User: The target is the AMP-binding enzyme C-terminal domain-containing protein from Chloroflexota.

Target sequence: MIVSGGENIYPKVIEEVLFKHPAVADAAVIGIPDQEWGEAVKAVVQLHKGASATENELIQHCRGQVGGFELPKSVDFTDTLPRNPSGKVLKRELREPYREGQGRRVAGS

Starting antibody Fv, with heavy (HC) and light (LC) chains each numbered sequentially: VH: EVQLQQSGAELVKPGASVKLSCTSSGFPIKDSYIQWVKQRPEEGLEWIGRINSYKGTAKYDPKFQGKATITVDTSSNTAYLQLNSLTSEDTALYYCTRSSQENPSKDIYWGQGTLVTVSA VL: DIQMTQSPASLSASVGETVTITCRASGNINNGLSWFQQKQGKSPQLLVYSASKLADGVPSRFSGSGSGTQYSLKINSLQPEDFGTYYCQHFGSVSWTFGGGTKLEIK

A model of the two together, with the target as the first chain:
Amino acid sequence: MIVSGGENIYPKVIEEVLFKHPAVADAAVIGIPDQEWGEAVKAVVQLHKGASATENELIQHCRGQVGGFELPKSVDFTDTLPRNPSGKVLKRELREPYREGQGRRVAGS
Amino acid sequence: EVQLQQSGAELVKPGASVKLSCTSSGFPIKDSYIQWVKQRPEEGLEWIGRINSYKGTAKYDPKFQGKATITVDTSSNTAYLQLNSLTSEDTALYYCTRSSQENPSKDIYWGQGTLVTVSA
Amino acid sequence: DIQMTQSPASLSASVGETVTITCRASGNINNGLSWFQQKQGKSPQLLVYSASKLADGVPSRFSGSGSGTQYSLKINSLQPEDFGTYYCQHFGSVSWTFGGGTKLEIK
Repeated sequence: MIVSGGENIYPKVIEEVLFKHPAVADAAVIGIPDQEWGEAVKAVVQLHKGASATENELIQHCRGQVGGFELPKSVDFTDTLPRNPSGKVLKRELREPYREGQGRRVAGS
Repeated sequence: EVQLQQSGAELVKPGASVKLSCTSSGFPIKDSYIQWVKQRPEEGLEWIGRINSYKGTAKYDPKFQGKATITVDTSSNTAYLQLNSLTSEDTALYYCTRSSQENPSKDIYWGQGTLVTVSA
Repeated sequence: DIQMTQSPASLSASVGETVTITCRASGNINNGLSWFQQKQGKSPQLLVYSASKLADGVPSRFSGSGSGTQYSLKINSLQPEDFGTYYCQHFGSVSWTFGGGTKLEIK
């Protein structure tokens, strides 16, 4: 569960919309620290081999299918998503570069 | 042009209820948070609550729990504030405001206000 | 529950002067603070959001500053149209909280 702008946001809602895009092979939605939002919604997307899609294209794909409050603020692309042996995405690993106090720039905005 | 048009002034008796409306034009209301704000004569601004027009769920200041009910009809682009069990303390100007869900701190618009007068 | 303490409650100043209005939050609000202007008989209008960002169409003589729990609105070179009541407002995750207001009167 992500808390952004005072709203509880469930990553599955957004992930299901992303999976409808023909270029998307895999997706995970996480919250990352953000000064304005508390958390900003970020999608991490693996494209099908040979497919292409831009960050803006995927954000526009979500527009109208999720609430404006749920819309990803950013999209990162990856070759693979980290998963445990049961097949669950290791979202903690995806969030690790954005942990407060690590000196990384906070995405979103 | 983005506008919020509020319903006309109300003169009501103590103990009654009133339902105020706030109609959007120039944007779909479902892309908004709609806030309601109370201002008694010669007094400051007091937040009543907001509705997430996409979800249809409202949140309230504890002082207005049971007093106020906020709803939305996205098909008519209209939000509503119902006030129950009116007393003289409810005589005030009531504003609706719109915040976009994508940029709620920047994209804020106010309606013109609706005066509610509670008089015996 | 964040409370906003705004000061002064009223202020008189001459055209051309510079004034500062302050707002103190009961806890850290992470620049989640807006300033509104309300002229008599009119709806409030947004001046500043996110502590320091000017809303579209707002003259540059208005500026917001601050962080943490302490915030200010500065109006340089007051104009006759600047009198009215000013409110700070915390844009919280769920709720809005308004300061008590500052009535600015032009001498």

Reply: Every structure and binding outcome here is predicted from a modelled interface, not measured.

User: What does HC p.Lys55Arg do?

Reply: The modelled interaction gets stronger. Like lysine, arginine in this CDR-H2 position forms a salt bridge with target Glu7 and rests against Phe69. It also hydrogen-bonds to the target's Asn8 backbone, so its broader, donor-rich tip probably explains the gain. This design becomes the baseline.

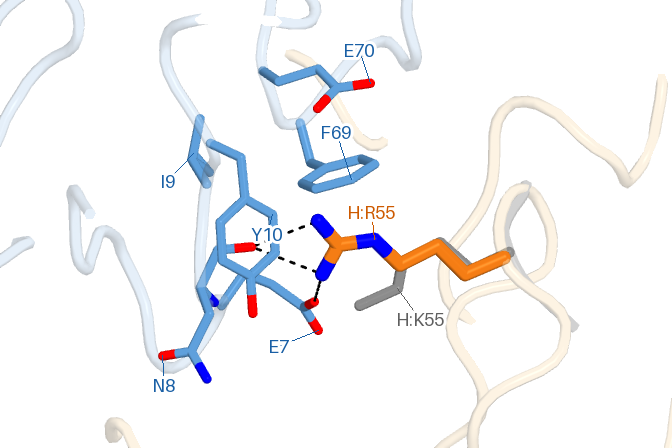
HC p.Lys55Arg near target Glu7, Asn8 and Phe69, with the old side chain gray, the new orange and target residues blue. Here and below, any dashes link polar atoms that lie close in one sampled model; the text follows the consensus of the predictions, so the two can differ.

User: And HC p.Glu102Thr/LC p.Ser93Phe?

Reply: Computed binding goes down sharply. HC Glu102 in CDR-H3 pairs with target Arg63, lies against Gly68 and Leu71, and makes a backbone hydrogen bond to Lys73. Short, neutral threonine keeps only the Gly68 contact. LC Phe93 adds packing on target Val3, Gly6 and Asn8, but the pair is not kept.

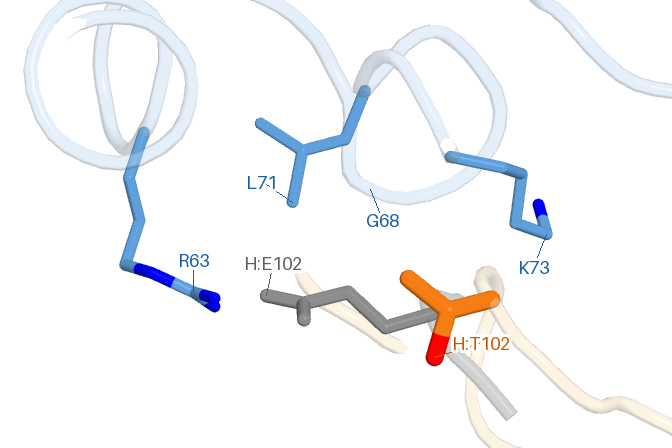
HC p.Glu102Thr beside target Arg63, Gly68, Leu71 and Lys73.

User: What about HC p.Pro104Arg/LC p.Phe91Tyr?

Reply: The modelled interaction gets much stronger. Both old residues simply lean on target Trp37, and both new ones keep that contact. HC Arg104 adds hydrogen bonds to target Ser4, including its backbone, while the hydroxyl of LC Tyr91 in CDR-L3 allows one to Glu36. Either replacement could drive the gain, and both enter the baseline.

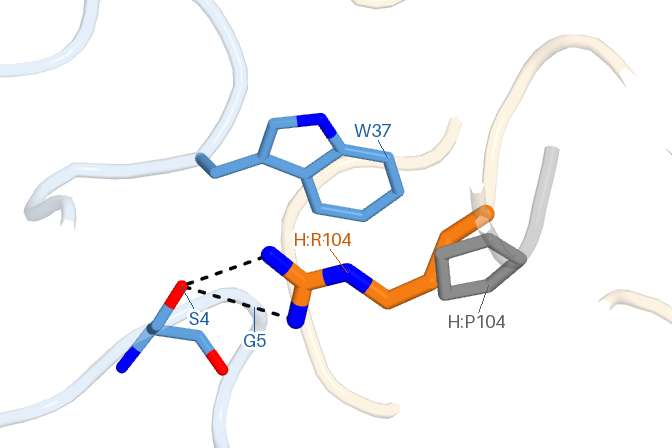
HC p.Pro104Arg with target Ser4, Gly5 and Trp37.

User: How does HC p.Glu102Trp/HC p.Ser105Gly fare?

Reply: It brings a large drop in computed binding. HC Trp102 lies against target Leu71 and Lys73 but cannot form the Arg63 salt bridge. HC Gly105 gives up serine's light touch on target Glu36 and Trp37, and HC Arg104 loses its bonds to Ser4. The baseline stands.

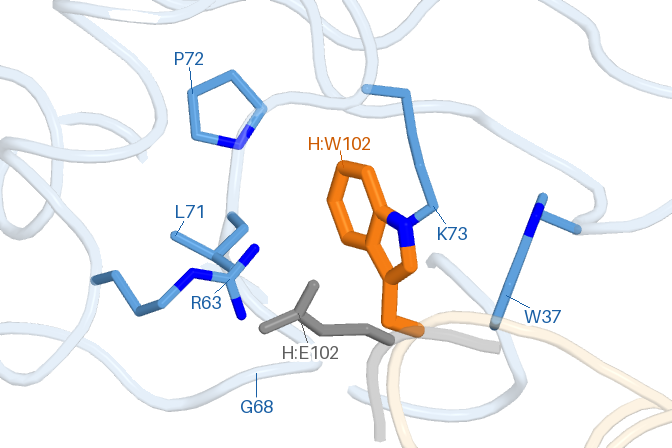
HC p.Glu102Trp among target Arg63, Leu71 and Lys73.

User: What happens with HC p.Ser105Asn?

Reply: The modelled interaction gets weaker, so serine stays. Asparagine gains a hydrogen bond to target Glu36, yet HC Glu102 and HC Arg104 lose their backbone-mediated bonds with Lys73 and Ser4. The larger residue may shift CDR-H3.

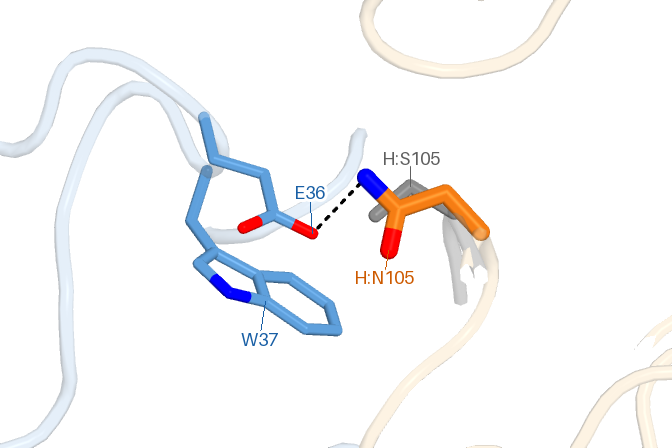
HC p.Ser105Asn next to target Glu36 and Trp37.

User: And HC p.Tyr33Arg/HC p.Arg104Ile?

Reply: Computed binding goes down steeply, and neither is kept. In CDR-H1, HC Arg33 trades tyrosine's hydrogen bond to target Glu7 for a salt bridge and also bonds to the Gly5 backbone. HC Ile104 packs against target Trp37 and Phe69 but cannot hydrogen-bond to Ser4. That loss is a plausible cause, though the pairing leaves it unproven.

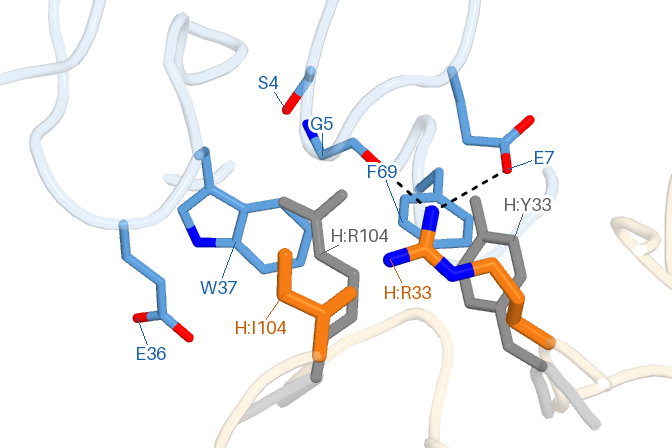
HC p.Tyr33Arg/HC p.Arg104Ile with target Ser4, Glu7, Trp37 and Phe69.

User: What does HC p.Glu102Tyr/LC p.Gly32Glu give?

Reply: A much weaker modelled interaction, leaving the baseline unchanged. HC Tyr102 touches target Arg63, Gly68 and Leu71 but has no charge for the salt bridge. LC Glu32 in CDR-L1 only grazes target Gln35 and Glu36, and may be repelled by the latter. HC Arg104 also lets go of Ser4.

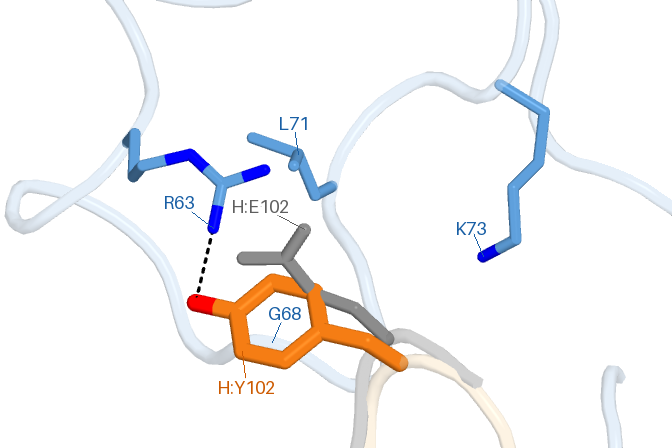
HC p.Glu102Tyr facing target Arg63, Gly68 and Leu71.

User: How about HC p.Gln101Phe?

Reply: Computed binding goes down a long way. Glutamine hydrogen-bonds to the backbone of target Gly68 and Phe69, in a helix. Phenylalanine packs against the same residues but lacks a polar group, which suggests that those bonds matter more than added bulk. Glutamine stays.

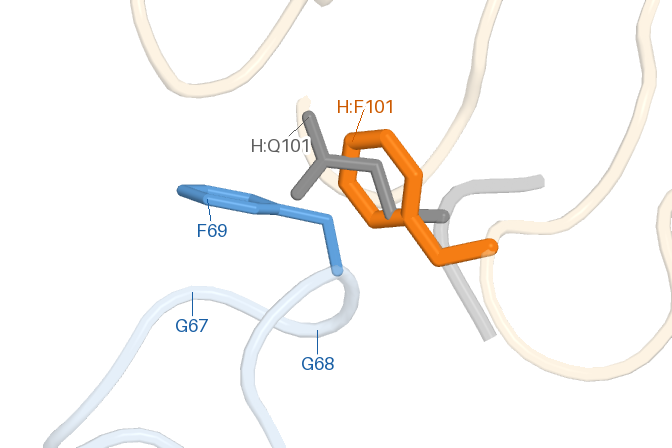
HC p.Gln101Phe by target Gly67, Gly68 and Phe69.

User: And HC p.Ser105Arg/LC p.Asn30Asp?

Reply: The modelled interaction gets weaker, and both are set aside. HC Arg105 meets target Glu36 without forming a salt bridge, while LC Asp30 rests on Gln35 as asparagine does. The same bonds to target Lys73 and Ser4 disappear as with HC Asn105, again hinting at a displaced loop.

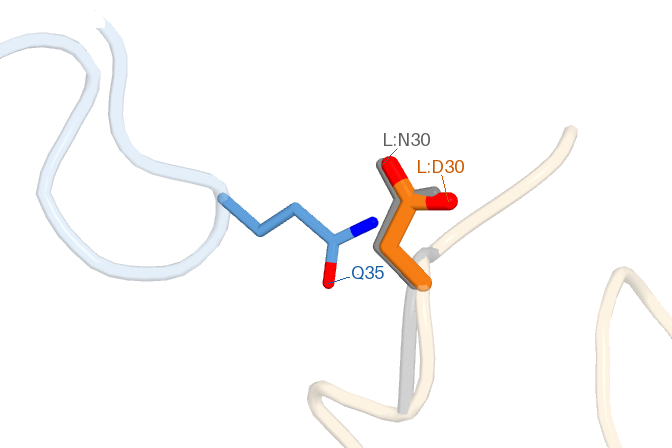
LC p.Asn30Asp near target Gln35, with the old binder overlaid on the new pose.

User: What comes of HC p.Tyr33Ser/LC p.Gly92Thr?

Reply: A large fall in computed binding, so the baseline holds. HC Ser33 seems too short to replace tyrosine's bond to target Glu7 or its packing on Phe69. LC Gly92 skims target Gly5, Gly6, Glu36 and Trp37, whereas threonine brushes only Glu36. Either replacement could contribute.

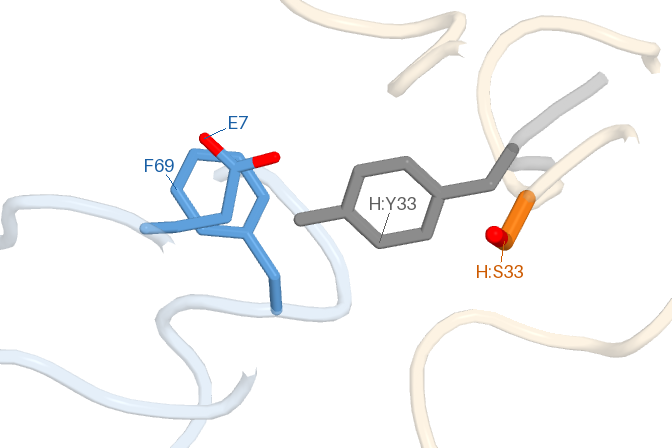
HC p.Tyr33Ser with target Glu7 and Phe69.

User: What about HC p.Lys59Glu/HC p.Arg104Gly?

Reply: Computed binding goes down heavily, and the complex cannot be modelled reliably, so the new contacts are unknown. The replacements remove the side chains that bond to the target's Gly6 backbone (HC Lys59) and to Ser4 (HC Arg104). Neither is carried forward.

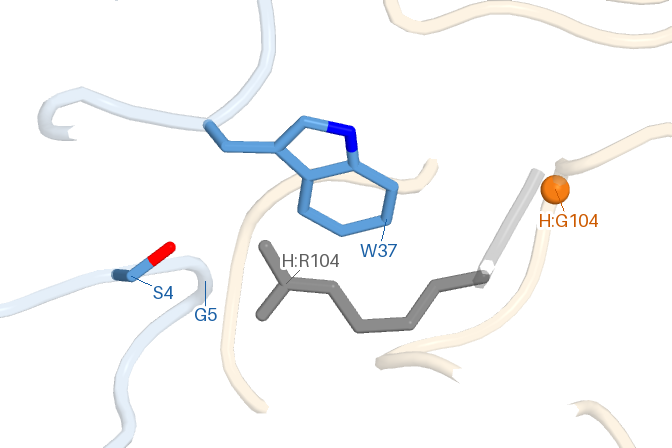
HC p.Arg104Gly near target Ser4, Gly5 and Trp37, with the variant overlaid on the baseline pose.

User: And HC p.Ser99Gln/LC p.Ser93Ile?

Reply: The modelled interaction gets stronger, making this the baseline. HC Gln99 just reaches target Trp37, where serine has no lasting contact, and LC Ile93 grazes Gly5 and Gly6 as before. Those contacts explain little, so the benefit may be indirect: HC Ser105 now hydrogen-bonds to target Glu36 and Trp37, and LC Val94 pairs backbone to backbone with Gly5.

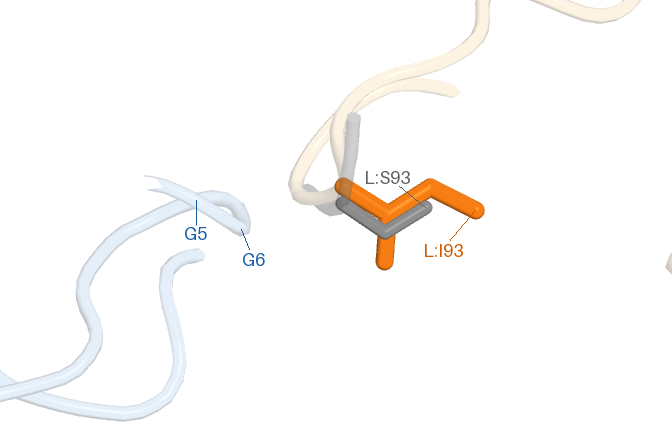
LC p.Ser93Ile beside target Gly5 and Gly6.

User: What does LC p.Gly92Tyr do?

Reply: Computed binding goes down, so glycine remains. Tyrosine packs against target Glu36, but LC Val94 loses its bond to Gly5 and LC Asn31 leaves Gln35. A side chain here may keep CDR-L3 from settling close to the target.

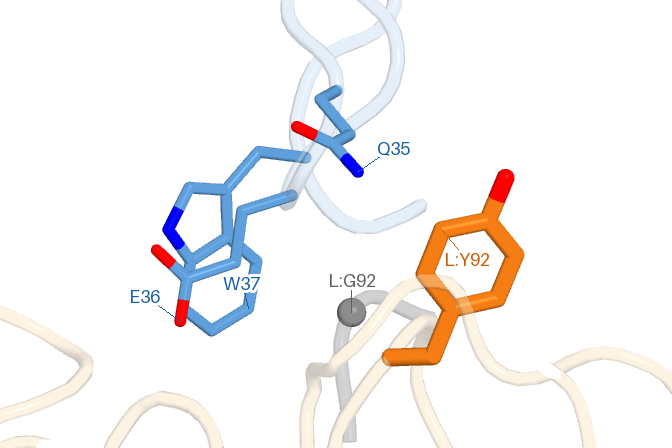
LC p.Gly92Tyr with target Gln35, Glu36 and Trp37.

User: How does LC p.Tyr91Arg/LC p.Gly92Ala compare?

Reply: Its modelled interaction is weaker, and it is not kept. LC Arg91 stays against target Trp37 but, despite its charge, does not replace tyrosine's bond to Glu36. LC Ala92 makes no consistent contact, and the LC Val94 bond to target Gly5 is lost again.

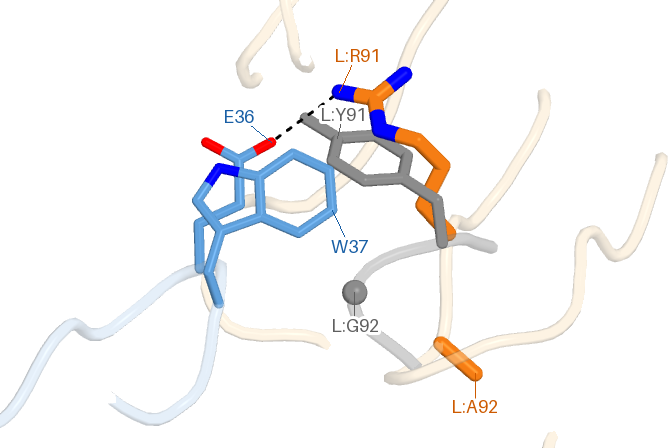
LC p.Tyr91Arg/LC p.Gly92Ala beside target Glu36 and Trp37.

User: And HC p.Ser105Val?

Reply: Computed binding goes down sharply. Serine hydrogen-bonds to target Glu36 and Trp37, while valine, lacking a hydroxyl, merely brushes Glu36. The backbone-mediated bonds with target Lys73 and Ser4 also vanish. Together with the other replacements here, this suggests the site needs a side chain both small and polar. Serine stays.

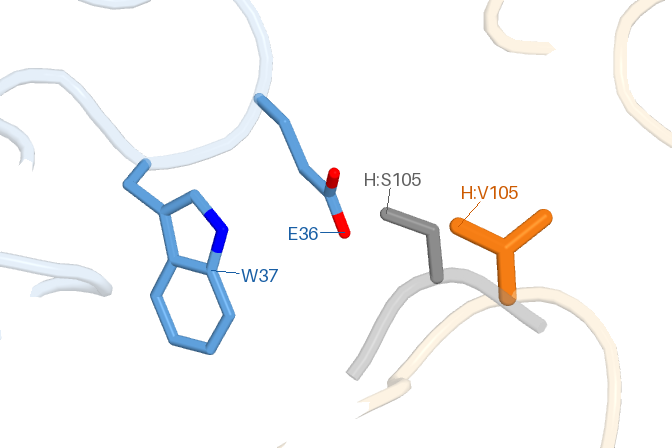
HC p.Ser105Val next to target Glu36 and Trp37.

User: Which design is best overall?

Reply: The one carrying HC p.Lys55Arg/HC p.Ser99Gln/HC p.Pro104Arg/LC p.Phe91Tyr/LC p.Ser93Ile. Its modelled interaction is much stronger than at the start, and its interface is confidently predicted.

Final sequence: VH: EVQLQQSGAELVKPGASVKLSCTSSGFPIKDSYIQWVKQRPEEGLEWIGRINSYRGTAKYDPKFQGKATITVDTSSNTAYLQLNSLTSEDTALYYCTRQSQENRSKDIYWGQGTLVTVSA VL: DIQMTQSPASLSASVGETVTITCRASGNINNGLSWFQQKQGKSPQLLVYSASKLADGVPSRFSGSGSGTQYSLKINSLQPEDFGTYYCQHYGIVSWTFGGGTKLEIK

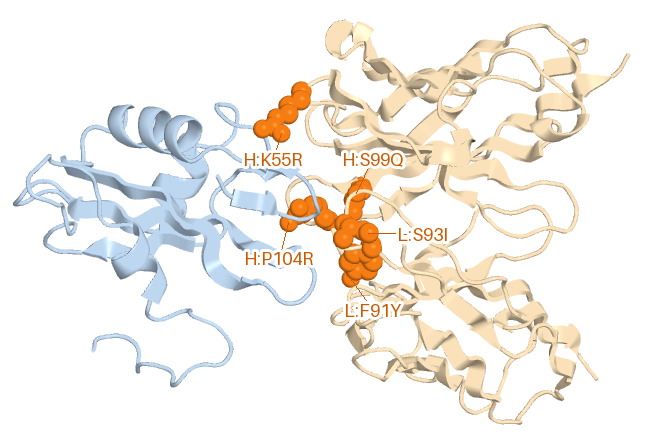
The final complex, with the target pale blue, the binder pale orange and side chains that differ from the start as orange spheres.

User: What does this target want from a binder?

Reply: The predictions favor packing combined with well-placed polar groups. Target Glu7 takes positive charges and hydrogen-bond donors from HC Tyr33, Arg50, Asn52 and Arg55, while HC Tyr54 helps cover Phe69. The target's Gly68 and Phe69 backbone suits the amide of HC Gln101, and Arg63 suits the acid of HC Glu102. Target Ser4 pairs with a long donor, HC Arg104. Around target Glu36 and Trp37, the favored partners are a hydroxyl-bearing ring, LC Tyr91, and a small hydroxyl side chain, HC Ser105.

The predictions disfavor trading these polar contacts for hydrophobic bulk, or enlarging HC Ser105 or LC Gly92. Every design replacing HC Tyr33, Glu102 or Arg104 has far lower computed binding, though each also carries a second replacement. A new contact is no guarantee of improvement when neighboring bonds are lost.